# A nanobody against an SseB N-terminal domain protein

The surface this nanobody covers is a stretch of strand and the loop leading into it, bordered by other strands and by helices bearing acidic side chains. It belongs to the SseB protein N-terminal domain-containing protein of Leucobacter komagatae. Every structure and binding effect described here is predicted by computation rather than measured.

Target sequence: MIPPVLYLPMRMSDDGTSGADLRELPDGRRALLAYTALDRLALQCGEEQPWSLVGIEALAELKSEHKFDVVAFDPEIAPQLRVGGKLL

Starting nanobody: QVQLQESGGGLVQAGGSLRLSCAASGTVFIIPKSGWYRQAPGKERELVASIDILDRTEYADSVKGRFTISRDNAKNTVYLQMNSLKPEDTAVYYCAVSLGGIYRGSSDFVYWGQGTQVTVSS

A model of the two together, with the target as the first chain:
Amino acid sequence: MIPPVLYLPMRMSDDGTSGADLRELPDGRRALLAYTALDRLALQCGEEQPWSLVGIEALAELKSEHKFDVVAFDPEIAPQLRVGGKLL
Amino acid sequence: QVQLQESGGGLVQAGGSLRLSCAASGTVFIIPKSGWYRQAPGKERELVASIDILDRTEYADSVKGRFTISRDNAKNTVYLQMNSLKPEDTAVYYCAVSLGGIYRGSSDFVYWGQGTQVTVSS
């Protein structure tokens, strides 16, 4: 298989823009959600959740350009944060 | 956000070659699918070639054996090598990319370039 890549749930705007879905943790930090397998993303975020791919080595560049503090790998998503098969 | 810049078009004699490039900027994401489309005056836009992250390719019948699509993920760039060009290849060529998908299929989140003119004279 290909070197490690991550599936990032994406938030799509009506104006055609998109960006990684960032979530605030209980301690106030901003987290980038990242999944190591598409099945895991689908389980936690929903089967209609848009995703994009990023190489793991690009996380440093993402962090320098986006305002997140940590990466959450394969996080569990509470059911109330999903509607229609995707993240609210 | 994502910007696509086509280059490499121009005027060429029949039998000649051109190489189109499409560089994506404004994203660090791996592009799971890219393609080239073309539109000649008075005709509908048609798929010329596409390539996905597994290097699976698709070509229009009219270009098979003459055109080759390829990609360079490190540069977020897709190329179309066009050989044995014919006057009927004259068109505006558009780059298109998808930045993602959905679980059980593809949802085309397609971004389009502005197009580059290819003119093949007889």

Numbering is sequential along each chain and follows no antibody scheme. At the start, the binder's CDR1 and CDR3 loops make backbone hydrogen bonds to the target strand at L53 and W51, respectively. CDR3 also reaches target D39 and E47.

## CDR1 and CDR3 around target W51 and S52

Binder I102, in CDR3, rests against target E48. What does I102L do?

Prediction: The mutant ranks higher than the start and becomes the current lead. L102 lies against target P50, and its backbone hydrogen-bonds to target W51. Moving the side chain's branch away from the backbone may let the loop settle closer.

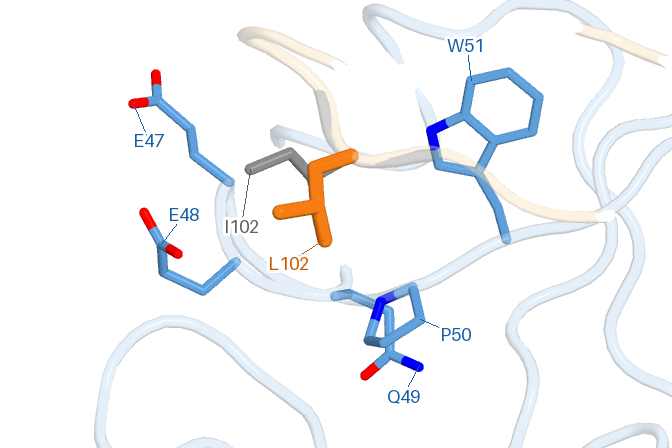
I102L beside target E48, P50 and W51, with the old side chain gray, the new one orange and target residues blue. These views use one predicted model apiece and draw its polar contacts as dashes; the text counts only contacts that most of the models share.

Binder P32, in CDR1, touches target W51. How does the aromatic replacement P32F fare?

Prediction: It ranks far lower, and the model cannot place the binder reliably. Phenylalanine may be too bulky for the space beside the tryptophan.

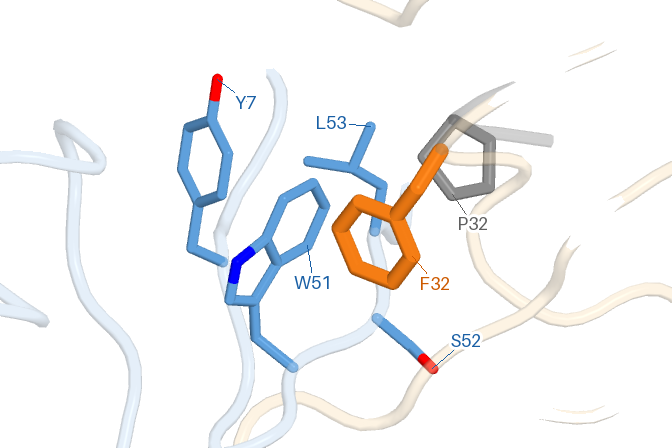
P32F overlaid on the lead's pose, near target Y7, W51 and L53.

Binder V28 contacts target E61, binder I53 contacts target L53, and binder L102 meets target P50 and W51. What follows from V28G+I53Q+L102M?

Prediction: By the model, binding is much less likely. No dependable pose emerges, and the loss cannot be assigned to any one mutation.

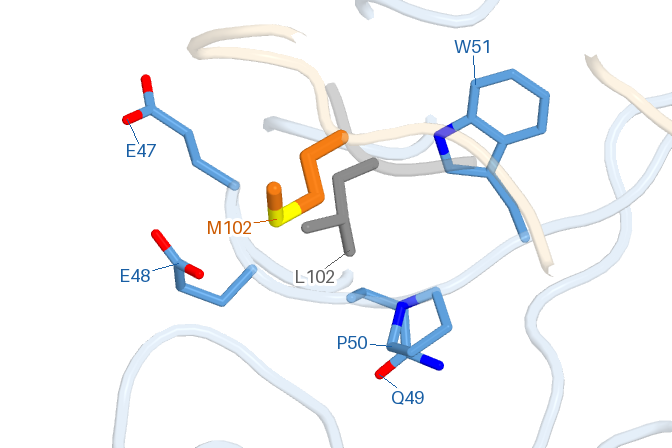
L102M beside target E48, P50 and W51.

Binder G100 only grazes target W51 and S52. What happens when G100N adds a side chain?

Prediction: This mutant ranks higher and is carried forward as the current lead. N100 touches target P50 and hydrogen-bonds to target S52, which plausibly outweighs a lost contact between binder I30 and target V54.

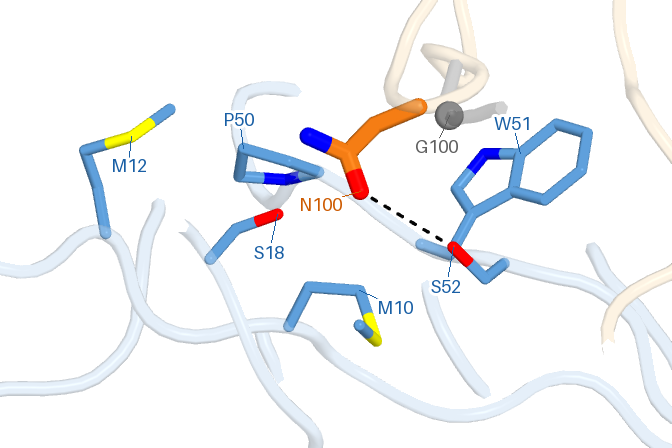
G100N among target M12, S18, P50 and S52.

Binder F29 lies against target M10, S52 and L53, and binder L102 against target P50. Binder Y103 covers target L38, D39, A42 and E47, hydrogen-bonding to D39. How does F29Q+L102Y+Y103F compare?

Prediction: It falls far below the current lead, with no convincing placement. Y103F removes the hydroxyl that could bond to target D39, a possible cause that this mutant does not isolate.

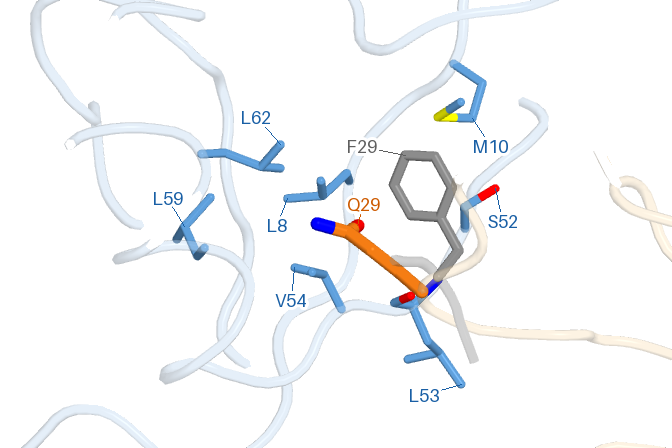
F29Q overlaid on the lead's pose, near target M10, S52 and L53.

Binder F29 and L102 have those same contacts, and binder P32 sits on target W51. What about F29Q+P32V+L102Y?

Prediction: The mutant ranks far higher, and all three mutations enter the current lead. Q29 hydrogen-bonds to target S52, V32 still touches target W51, and Y102 spreads over target E48, Q49 and P50. Binder V28 gains target A58, and binder I30 regains target V54. Binder N100 trades target P50 and S52 for M12.

The previous mutant shares F29Q and L102Y, so the difference lies in adding P32V, keeping Y103, or both.

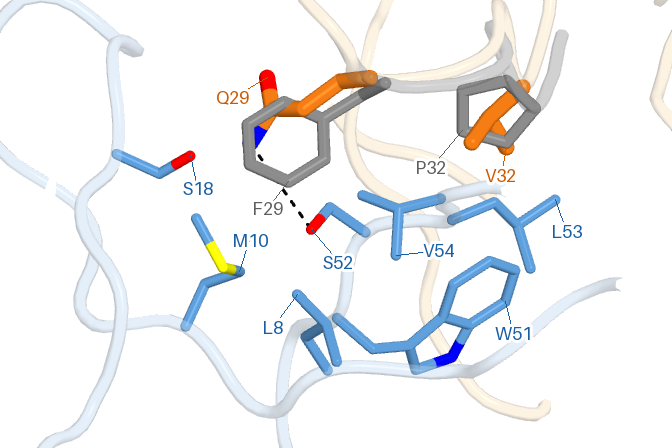
F29Q+P32V beside target M10, W51, S52 and L53.

## CDR3 along the target's loop and strand

Binder L99 makes only glancing contact with target W51, S52 and L53. What does shortening it with L99A do?

Prediction: Modelled binding becomes much less likely. A99 still brushes target W51 and S52, but binder V28 loses target E61 and L62. The leucine may support the arrangement of the binder's loops.

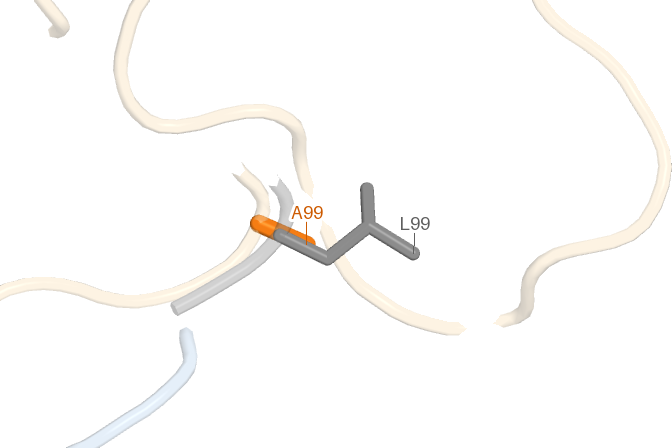
L99A, with no target residue close enough to draw.

Binder Y102 spans target E48, Q49 and P50. How does Y102P fare?

Prediction: It ranks far lower. P102 touches only target E48, and the pose shifts. Binder V28 loses target E61 and L62, while binder N100 loses a hydrogen bond to target S18. Proline probably both shrinks the contact surface and constrains the loop.

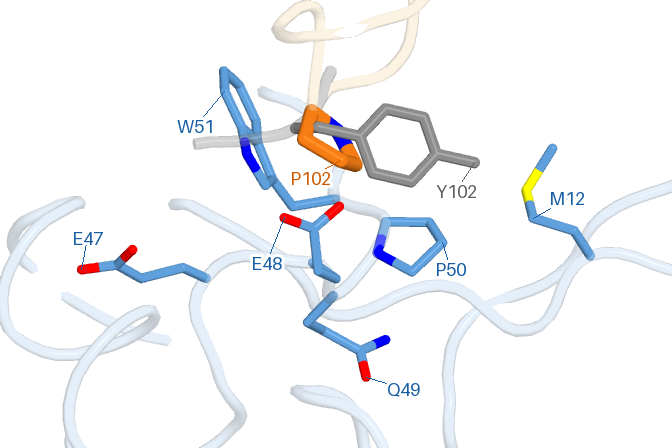
Y102P near target E48, Q49 and P50.

Binder G101 hydrogen-bonds through its backbone to target W51. What is the effect of G101F?

Prediction: The ranking drops steeply, and the binder has no reliable placement. This close approach may need glycine's small size or its freedom of backbone shape.

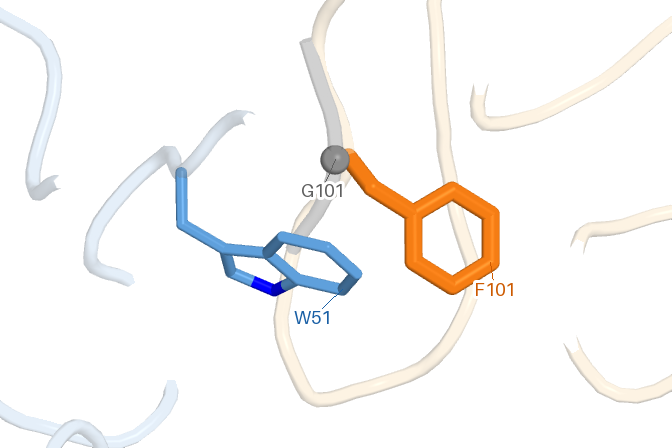
G101F beside target W51.

In the current lead, binder N100 touches target M12 and hydrogen-bonds to target S18 and the backbone of target W51. What does the reversion N100G do?

Prediction: The model finds it far less likely to bind and settles on no clear pose. Together with the earlier gain from G100N, this suggests that asparagine helps anchor CDR3.

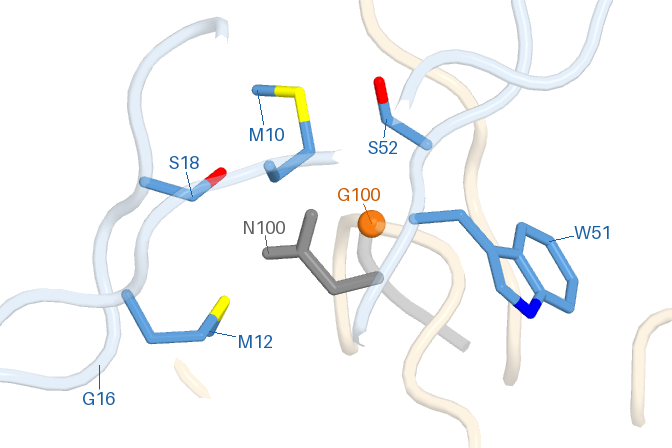
N100G overlaid on the lead's pose, near target M12, S18 and W51.

## CDR1 and the flanks of the site

Binder I30 pairs its backbone with target L53 and nestles against target L53 and V54. What happens with I30S?

Prediction: It ranks far lower, without a trustworthy pose. Serine could make the same backbone bond, so the missing hydrophobic bulk is the likelier cause.

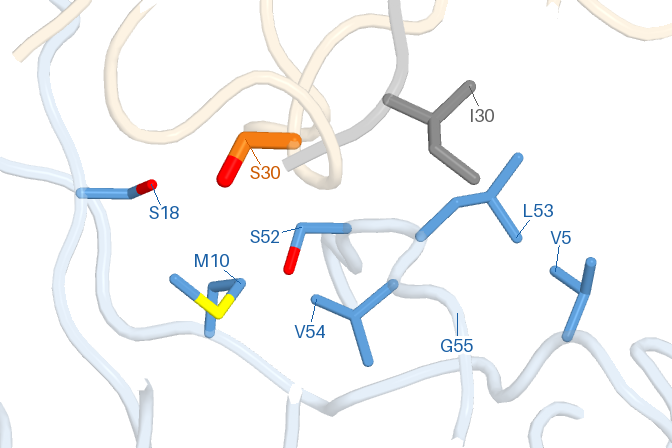
I30S overlaid on the lead's pose, near target V5, L53 and V54.

Binder V32 touches target W51, binder Y102 covers target E48 to P50, and binder R104 forms a salt bridge with target E47. How does V32I+Y102L+R104H compare?

Prediction: This combination lands far below the current lead. I32 touches target W51 and L53, while L102 touches target P50 and bonds through its backbone to target W51. H104 hydrogen-bonds to target E47, and binder V28 loses target E61. Losing the salt bridge or the tyrosine ring could matter, but their effects are not separated.

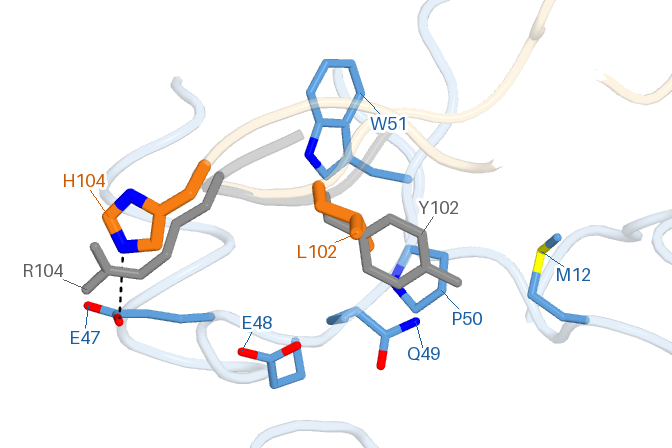
Y102L+R104H near target E47, E48, P50 and W51.

Binder N100 engages target M12, S18 and W51, while binder S107 and Y111 skim target M12 and T17, respectively. What does N100Y+S107P+Y111F do?

Prediction: Binding is much less likely, by the model, and the placement is uncertain. Losing asparagine would fit the N100G result, though either other mutation may contribute.

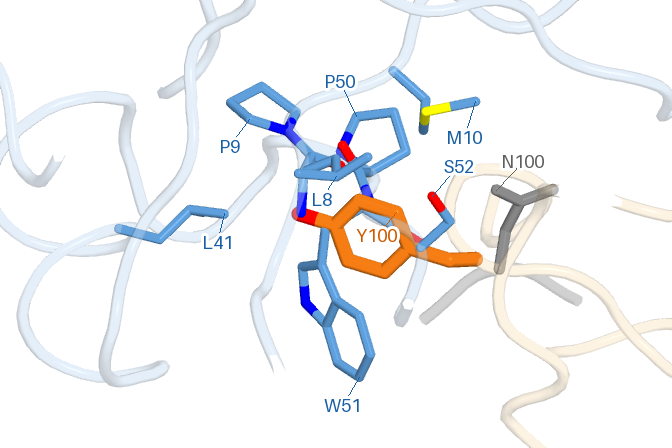
N100Y overlaid on the lead's pose, near target M10, P50, W51 and S52.

Binder Y102 lies across target E48, Q49 and P50. What if Y102F removes its hydroxyl?

Prediction: The ranking is essentially unchanged, and the current lead keeps tyrosine. F102 covers the same target residues, suggesting that the ring does the work.

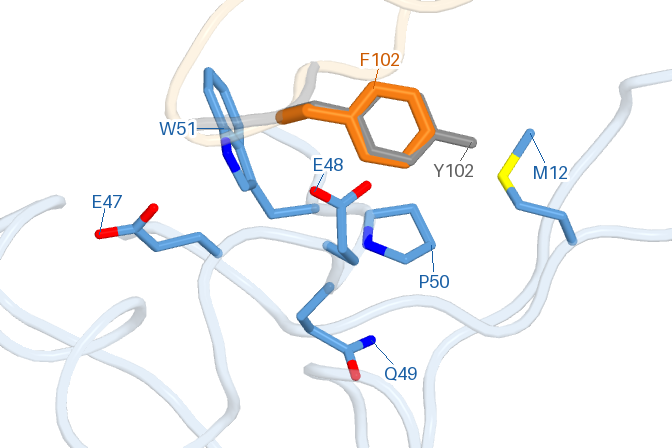
Y102F beside target E48, Q49 and P50.

Binder Y111 scarcely reaches target T17. How does Y111R fare?

Prediction: It ranks lower. R111 finds no lasting target contact, and binder V110 loses target G16. The tyrosine may help position this end of CDR3.

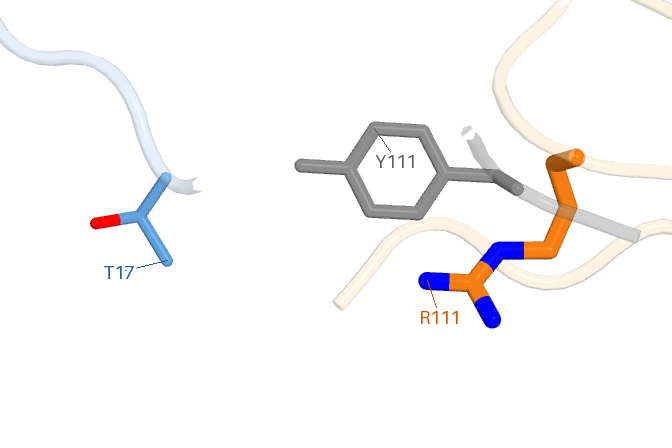
Y111R near target T17.

## Around target W51

Binder G101 meets target W51 through backbone hydrogen bonds. What does the compact, branched side chain of G101V do?

Prediction: The mutant ranks far lower and cannot be placed with confidence. Like phenylalanine, valine may crowd or strain the loop.

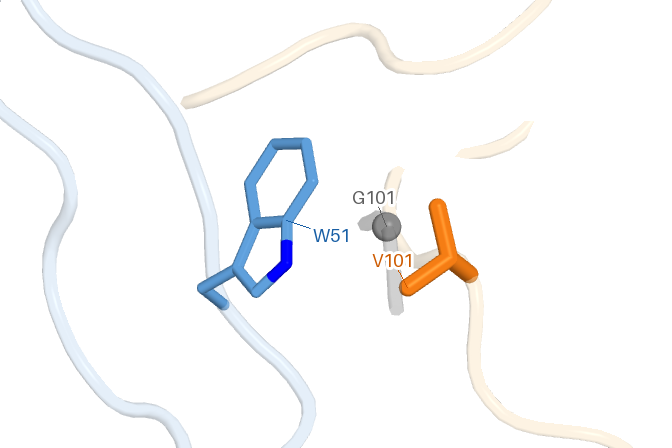
G101V overlaid on the lead's pose, beside target W51.

Binder I53 touches target L53, binder G101 bonds to target W51, and binder V110 rests on target G16. What about I53L+G101E+V110H?

Prediction: The model rates binding far less likely and offers no firm pose. Replacing G101 is a plausible cause, given the single mutants, but the other mutations are untested alone.

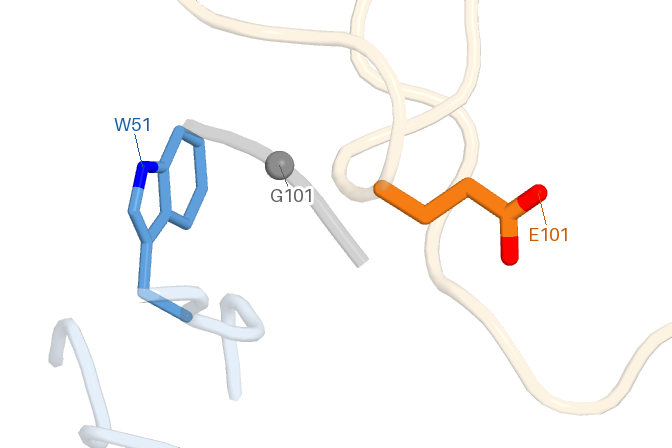
G101E beside target W51.

Binder G101 offers target W51 only its backbone. What happens when G101M adds a flexible side chain?

Prediction: It ranks far lower. M101 keeps the backbone hydrogen bonds and also leans on target W51, so the contacts do not explain the loss. A loop shape that favors glycine would fit all the replacements tried here.

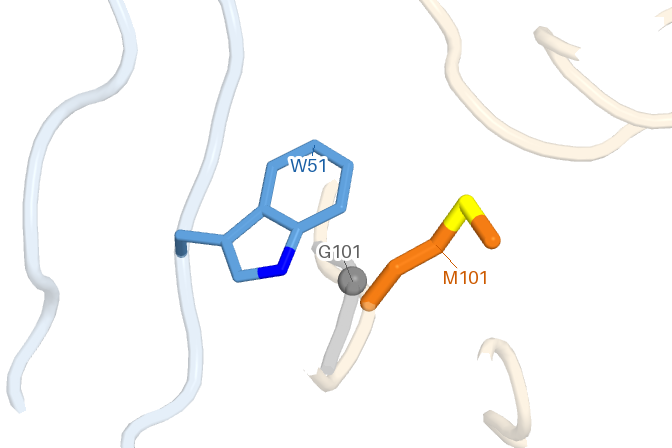
G101M beside target W51.

## The whole interface

The best design is the lead produced by F29Q+P32V+L102Y. Relative to the start it carries F29Q+P32V+G100N+I102Y, ranks far higher, and has a confidently predicted interface.

Final nanobody: QVQLQESGGGLVQAGGSLRLSCAASGTVQIIVKSGWYRQAPGKERELVASIDILDRTEYADSVKGRFTISRDNAKNTVYLQMNSLKPEDTAVYYCAVSLNGYYRGSSDFVYWGQGTQVTVSS

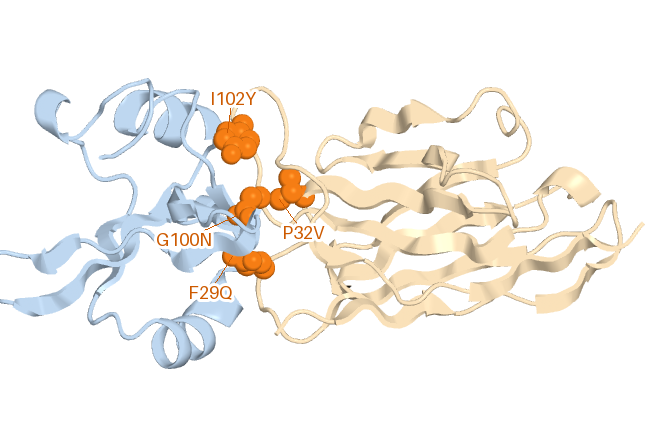
The final complex, with the target pale blue, the binder pale orange and side chains that differ from the start as orange spheres.

The predictions favor a binder that holds the target strand through backbone hydrogen bonds, with hydrophobic I30 at target L53 and V54, and G101 at target W51. Beside that glycine, they favor asparagine at binder position 100 for polar contacts and an aromatic ring at 102, either tyrosine or phenylalanine, across target E48 to P50.

The favored design also pairs polar Q29 with target S52, compact V32 with target W51, Y103 with target D39, and positively charged R104 with target E47. The case for these choices rests largely on combined mutations.

The predictions argue against adding a side chain at binder position 101, or placing phenylalanine at 32, serine at 30 or proline at 102. They also favor keeping binder L99 and Y111, which hardly touch the target but may hold other contacts in place.